Nanobody replacements at the surface of a bacterial L,D-transpeptidase domain

The target was a bacterial protein containing an L,D-transpeptidase catalytic domain. Its site included the strand residues D44, Y46, V48, H79 to G82, H84 and P86, neighbouring loops, and the helical residues A116 and R120. The binder was a 119-residue nanobody with three binding loops, CDR1 to CDR3. All structures and effects described here came from computation, and none was confirmed by experiment.

Target sequence: MPDFLAEQRAYFYKGHKLIGESTVSTGKRGFDTPPGRYHVIEKDKYHVSSEFGDYVNGRGEVMKSNIDVRKDAQPAGTHFDGAHMPYFMRFNGGYGMHAGYVPRFRASHGCIRLPARMARHFFENATDNTSVIVKED

Starting nanobody: QVQLVESGGGLVQAGGSLRLSCAASGSISRNNIMGWYRQAPGKQRELVAAILVYGITDYADSVKGRFTISRDNAKNTVYLQMNSLKPGDTAVYYCNLKIGIGGGRNEYWGQGTQVTVSS

This is the structural model for those sequences.
């Protein structure tokens, strides 16, 4: 059961045992998940974001990175290439937890990134009763 | 569009080895997931192995330690090295590609290649 999720860290417990700790990406303002108690509502081992990713040309070259399709205009001759989010566990709209590079400092859009082994561990153990607590500071 | 071509299947004695290959052609982004699924008669298609982004690999429990997935990004080719084969590995093996073009996940399948393990 998760006890505490700091803006920069997430802690996951199974009973009294801490089974994982991860940092969140250094976030852009306006992308933070509101504080509160949430639950894992969806799991998708091979999730691909429809909102966040890169614009790429026909050769697969990244023309513009760190895209939010709601805010960033698509350059002519490019296509959206959604970010892959392995072991995705959704808890609030477009936000969730997934495997990613840690301690990578690329801007986050509010998702919690976990080391691959930990993401798999949480994914395999998470249920629709698993709580996620988001706290400021 | 995207085409997947499998090769390397065949008949092999128990304890033997096979190496499957899947070459992907067409417009393929760098951030993709390639893998292998299998389906035996009367059974559902199941994951065998996948290579995800960030170097993450995922294996079915039944093949861990015996099968190894690898990829050659320059050739857009994924390989499945299958060692210590058992009759229970007999199935049609399908290559799978997942890509994120178009604001969602696009998924492609190969035609399948038969692997038959005799005792």
């Amino acid at each position: 059961m998760p006890d505490f999720l700091a803006e920069q860290r997430a802690y996951f417990y199974k009973g009294h045992k801490l089974i994982g700790e991860s940092t969140v990406s250094t976030g852009k303002r306006g992308f933070d998940t509101p504080p509160g108690r949430y639950h894992v509502i969806e799991k998708d081992k091979y999730h691909v974001s429809s909102e966040f990713g890169d614009y790429v040309n026909g050769r697969g070259e990244v023309m513009k990175s760190n895209i939010d399709v709601r805010k960033d205009a698509q350059p002519a001759g490019t296509h959206f290439d959604g970010a892959h989010m392995p072991y995705f566990m959704r808890f609030n709209g477009g936000y969730g937890m997934h495997a990613g590079y840690v301690p990578r400092f690329r801007a986050s859009h509010g998702c919690i990134r976990l080391p691959a082994r930990m993401a798999r561990h949480f994914f395999e153990n998470a249920t629709d009763n698993t709580s996620v607590i988001v706290k400021e500071d | 569009q995207v085409q997947l071509v499998e090769s390397g299947g065949g008949l092999v004695q128990a304890g033997g080895s096979l190496r499957l290959s899947c070459a992907a052609s067409g417009s393929i982004s760098r951030n993709n997931i390639m893998g292998w699924y299998r389906q035996a008669p009367g059974k559902q298609r199941e994951l065998v192995a996948a290579i995800l982004v960030y170097g993450i690999t995922d294996y079915a429990d039944s093949v861990k330690g015996r099968f190894t997935i690898s990829r050659d990004n320059a050739k857009n080719t994924v390989y499945l090295q299958m060692n210590s084969l058992k009759p229970g590995d007999t199935a049609v093996y399908y290559c799978n590609l997942k890509i994120g073009i178009g604001g969602g996940r696009n998924e492609y399948w190969g035609q399948g290649t038969q692997v038959t393990v005799s005792s």

Numbering runs sequentially along each chain, without an antibody scheme. Every replacement was in the nanobody, and residues belong to it unless labelled as the target's. Each step was made on, and compared with, the current lead, initially the starting design.

The first step, R105E in CDR3, was predicted to be severely damaging. R105 had formed a salt bridge with target D44, hydrogen-bonded to the backbone of target Y46 and rested against target V48. The variant could not be placed reliably. Glutamate probably turned attraction to that aspartate into repulsion.

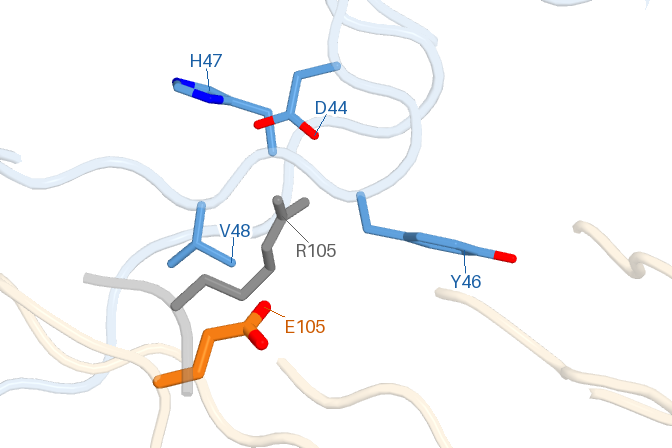
R105E near target D44, Y46 and V48, with the old side chain gray, the new one orange and target residues blue. In every panel, a dashed line is a polar contact in that particular model; a bond that most other predictions lack is treated as absent in the text.

I56T/G100P was expected to reduce affinity sharply. I56 in CDR2 had lain against target P86 and A116, while G100 in CDR3 shared a backbone hydrogen bond with target G82. No dependable complex emerged. Threonine offers less nonpolar surface, and proline restricts the backbone and lacks an amide hydrogen, so either could have been responsible.

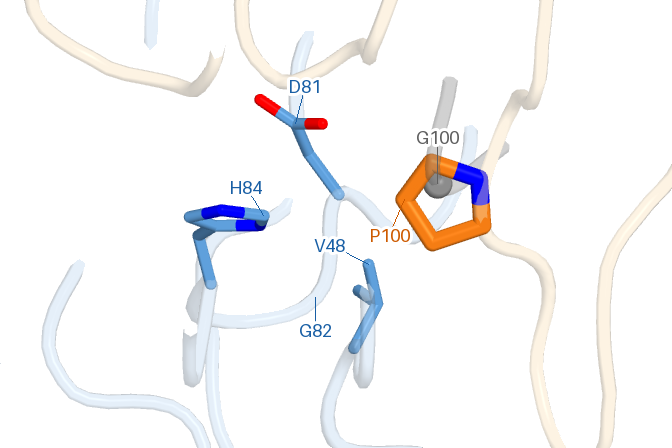
G100P beside target V48, D81, G82 and H84.

For R30L/G103F, the prediction was reduced affinity. R30 in CDR1 had only grazed target G60, and G103 in CDR3 had brushed target S49, S50 and F80. The variant's position was uncertain. Such light contacts explained little, although a phenyl ring may have been hard to fit in place of glycine.

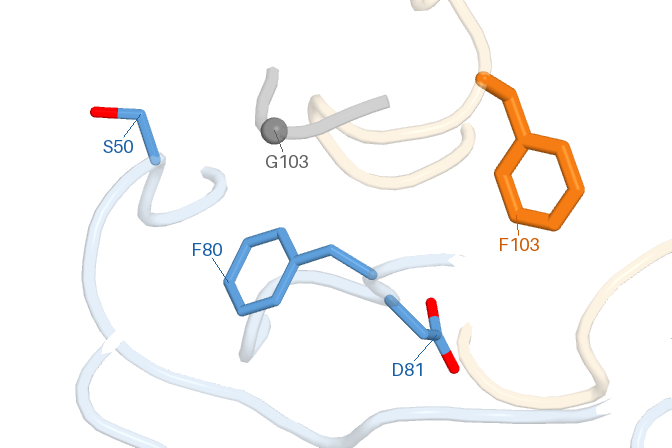
G103F laid onto the earlier design's pose, near target S50, F80 and D81.

The CDR1 pair N32S/I33L was predicted to be highly damaging. N32 had made marginal contact with target H84, and I33 had nestled against target Y46 and H84. The new binding mode was unresolved. Leucine is as nonpolar as isoleucine but branches farther from the backbone, so shape may have mattered, as may the loss of asparagine.

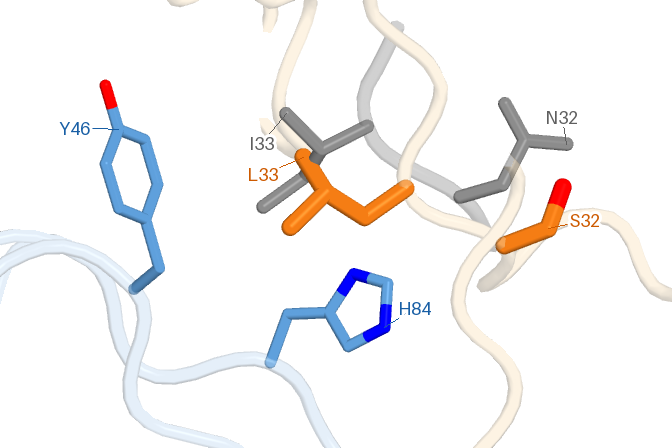
N32S/I33L with target Y46 and H84.

With D58W/I101R, expected affinity fell steeply. D58 in CDR2 had made a salt bridge with target K45 and a hydrogen bond with target Y46, whereas I101 in CDR3 only skimmed target F80 and D81. No reliable arrangement was found. Swapping a paired charge for bulky tryptophan was the likelier cause, though it was not tested alone.

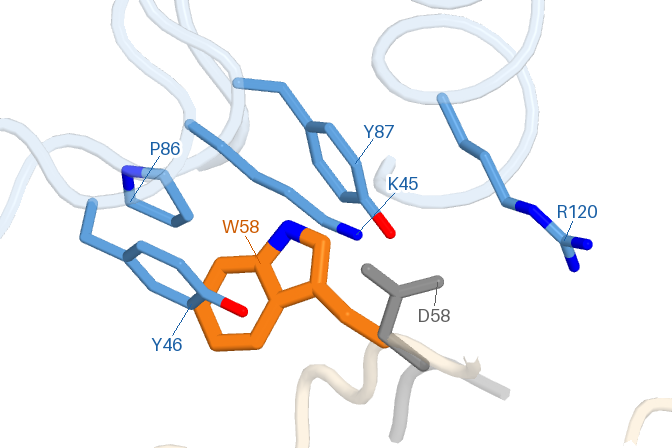
D58W among target K45, Y46, P86, Y87 and R120.

L52P/G103K was predicted to do heavy damage. L52 in CDR2 had supplied nonpolar contact with target Y46 and P86, and G103 had sat lightly against the target. The variant had no trustworthy placement. Proline may have distorted CDR2, or lysine may have crowded CDR3.

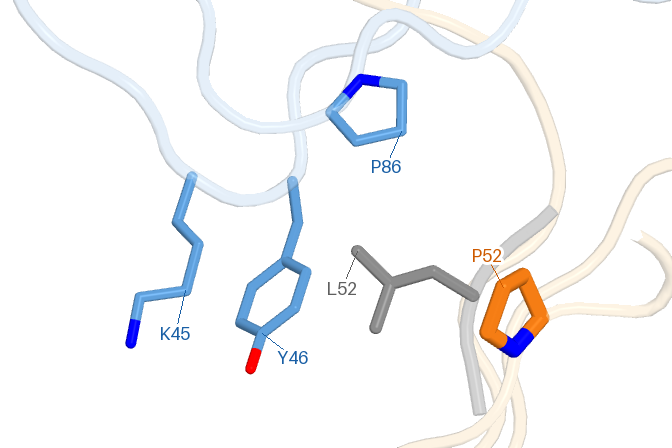
L52P laid onto the earlier design's pose, near target K45, Y46 and P86.

N31S in CDR1 was expected to enhance affinity, and it became the current lead. Serine kept the backbone hydrogen bond that asparagine had made to target H84, and I101 now settled against target D81. The smaller side chain may have allowed the neighbouring loop to sit closer.

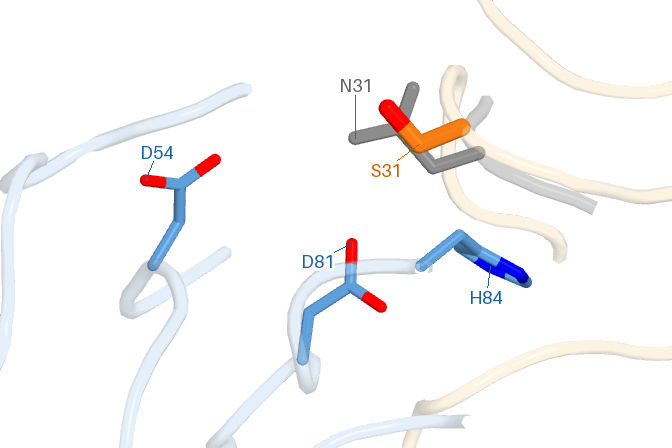
N31S near target D54, D81 and H84.

The next step, G100N, was predicted to be damaging. Asparagine lay against target V48 but lost glycine's backbone bond to target G82. Y54 gained a hydrogen bond to the backbone of target H84, yet three packing contacts disappeared: Y54 with target A99, I101 with target D81, and R105 with target V48. Adding a side chain apparently disturbed the close approach of the two backbones.

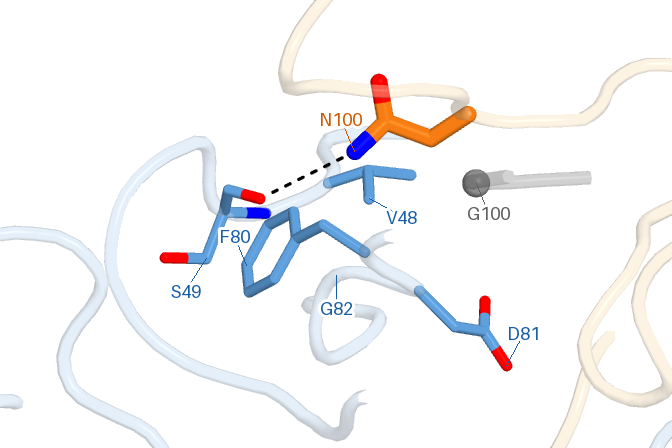
G100N with target V48, S49, F80, D81 and G82.

A large reduction in affinity was expected from S31H/V53S. S31 had bonded through its backbone to target H84, and V53 in CDR2 had covered target H84 and P86. The complex could no longer be modelled with confidence. Histidine added a ring while serine removed nonpolar surface, and their effects could not be separated.

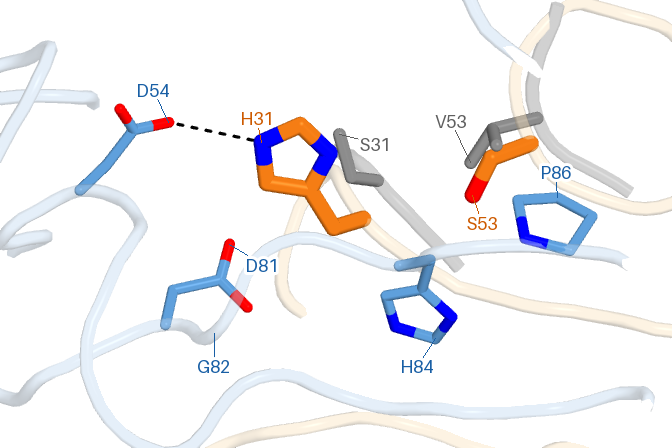
S31H/V53S near target D54, D81, G82, H84 and P86.

In CDR3, I99T/I101R was predicted to be advantageous and was carried forward. I99 had grazed target H84, and threonine grazed both it and target V48. Where I101 had leaned on target D81, arginine lay against target H79 and formed a backbone hydrogen bond to target D81. D58 lost its hydrogen bond to target Y46. Arginine's reach plausibly helped, although threonine may have shared the credit. The result also pointed to D58W as the problem in the earlier pair containing I101R.

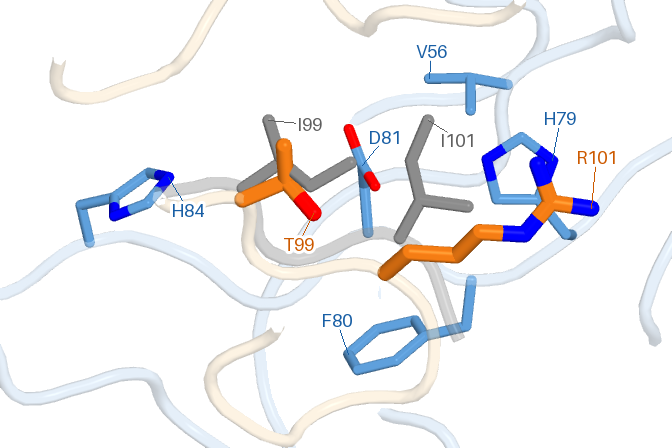
I99T/I101R with target V56, H79, F80, D81 and H84.

Y54A/G100R was expected to reduce affinity greatly. Y54 in CDR2 had spread across target P86, A99 and G100, and the nanobody's own G100 had bonded to the backbone of target G82. The variant's orientation was unclear. Both losing the ring and adding bulk at the glycine were plausible causes.

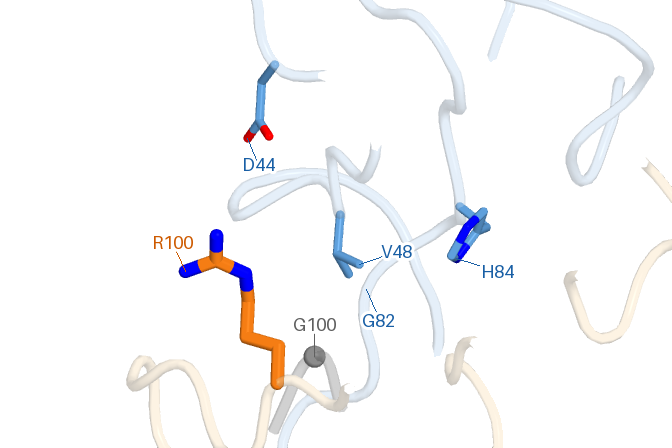
G100R near target D44, V48, G82 and H84.

The prediction for I33L/G103M was severe damage. In the current lead, I33 rested on target H84, and G103 lightly touched target V48, S49, S50, F80 and G82. No convincing complex was obtained. Leucine at 33 and a side chain at 103 had each appeared in unfavourable pairs before, so both remained suspect.

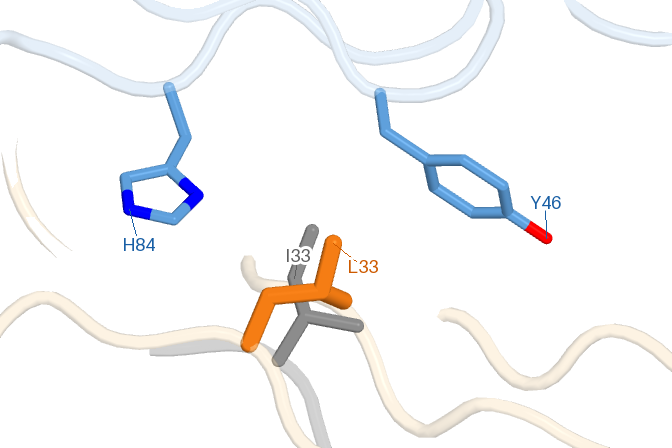
I33L beside target Y46 and H84.

I33V/G104V was expected to enhance affinity and became the current lead. V33 contacted both target Y46 and H84, restoring the tyrosine contact that isoleucine had lost along the way. Valine at 104 in CDR3 merely brushed target V48, as glycine had. Valine retains isoleucine's branch next to the backbone with one carbon fewer, which may have suited the two rings, but G104V could also have contributed.

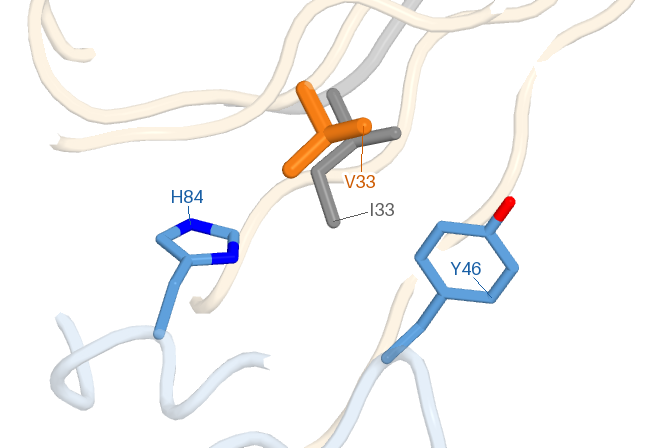
I33V beside target Y46 and H84.

Y54R/G100T was predicted to be strongly damaging. Y54 had by then covered target P86, A99, G100 and Y101, while the nanobody's G100 retained its bond to target G82. The variant could not be positioned securely. Flexible, charged arginine may have been a poor substitute for the ring, and threonine may have obstructed the backbone pairing.

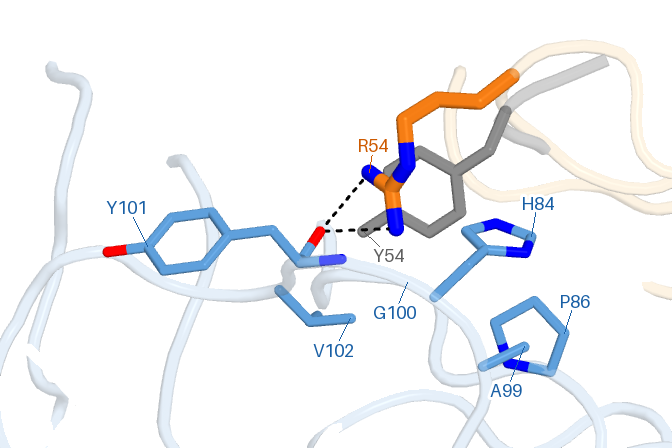
Y54R among target H84, P86, A99, G100, Y101 and V102.

S29T in CDR1 was predicted to be tolerated, with essentially no change, and was not adopted. Threonine preserved serine's hydrogen bond to target D81 and added packing with target V56, G60 and D81. The shared hydroxyl probably sufficed, since the extra contact brought no evident benefit.

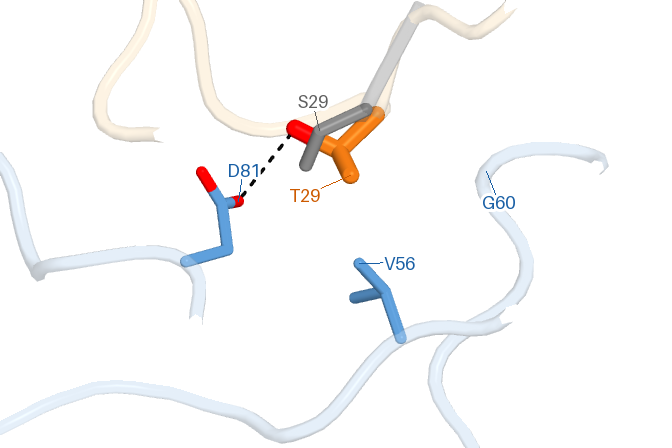
S29T near target V56, G60 and D81.

N106Q/E107D was expected to leave affinity about the same, so the current lead stayed. Neither CDR3 position made steady contact with the target before or after, and both replacements preserved the side chain's chemical character.

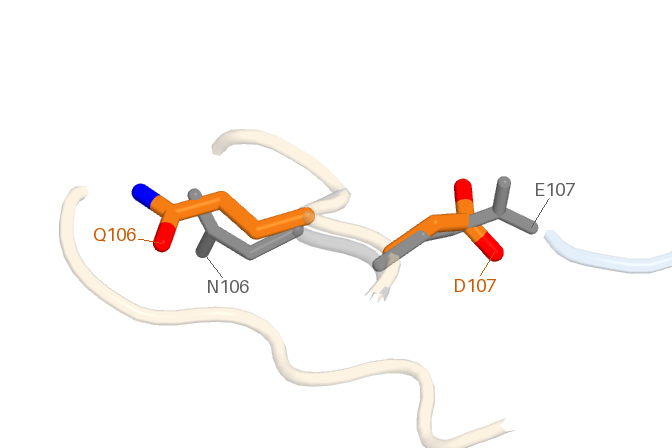
N106Q/E107D, with no target residue close enough to be drawn.

Y54R/G103P was expected to reduce affinity markedly. It removed the ring lying across target P86 and A99 to Y101, along with the glycine near target S49, S50 and F80. The binding geometry was left in doubt. Y54R had now fared badly without any change at position 100, but proline could itself have bent CDR3 unfavourably.

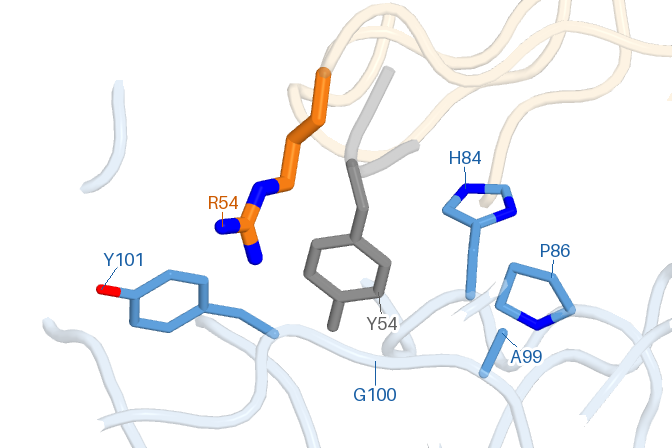
Y54R laid onto the earlier design's pose, near target H84, P86, A99, G100 and Y101.

The reversion S31N was predicted to be neutral and was not kept. Asparagine retained the backbone bond to target H84 and added a hydrogen bond to target D54, while R101 lost its backbone bond to target D81. These changes may have cancelled, and serine's earlier advantage seemed to depend on the surrounding sequence.

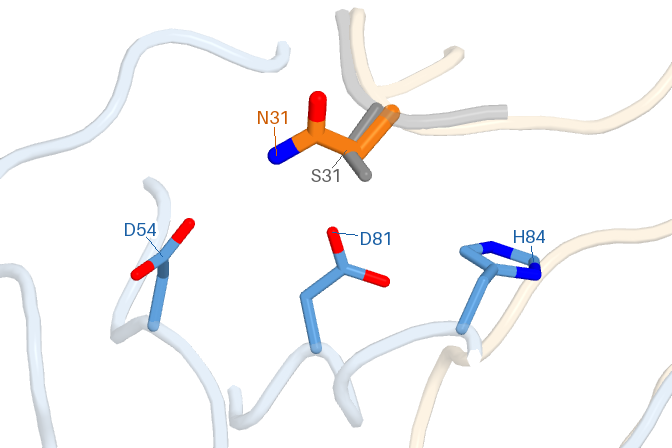
S31N near target D54, D81 and H84.

The best design carried N31S/I33V/I99T/I101R/G104V. It was expected to enhance affinity greatly over the starting nanobody, and its modelled interface was moderately confident.

Final nanobody: QVQLVESGGGLVQAGGSLRLSCAASGSISRSNVMGWYRQAPGKQRELVAAILVYGITDYADSVKGRFTISRDNAKNTVYLQMNSLKPGDTAVYYCNLKTGRGGVRNEYWGQGTQVTVSS

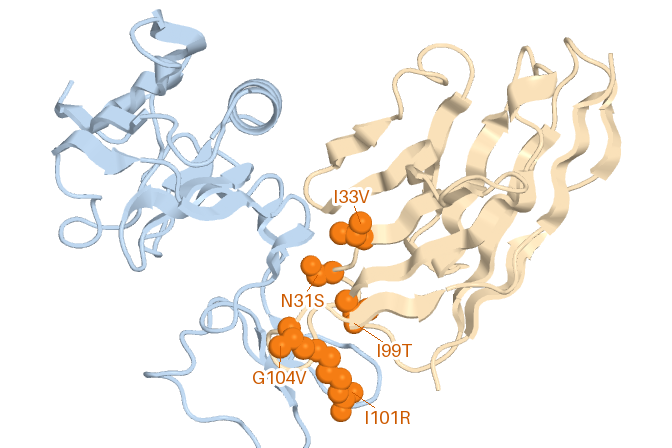
The final complex, with the target pale blue, the nanobody pale orange and side chains that differ from the start as orange spheres.

Overall, the predictions favoured a CDR3 that ran close along target F80 to G82, with backbone hydrogen bonds from G100, R101 and G102. Glycine was preferred at 100, where asparagine alone was unfavourable and proline, arginine and threonine all appeared in unfavourable pairs. Glycine also looked safest at 103, on evidence from pairs only. Long arginine at 101 reached target H79, alongside threonine at 99.

The favoured designs covered target Y46, H84, P86 and their surroundings with nonpolar or aromatic side chains: compact V33, then L52, V53, Y54 and I56, with K98 also resting on target Y46. Complementary charges flanked this patch, R105 pairing with target D44 and D58 with target K45 and R120. In CDR1, either serine or threonine at 29 could bond to target D81, and serine or asparagine at 31 preserved the backbone bond to target H84.

The predictions argued most directly against a negative charge at 105 and a side chain at 100. Less certainly, because these came in pairs, they discouraged leucine at 33, tryptophan at 58, proline at 52, small polar residues at 53 and 56, and removal of the ring at 54.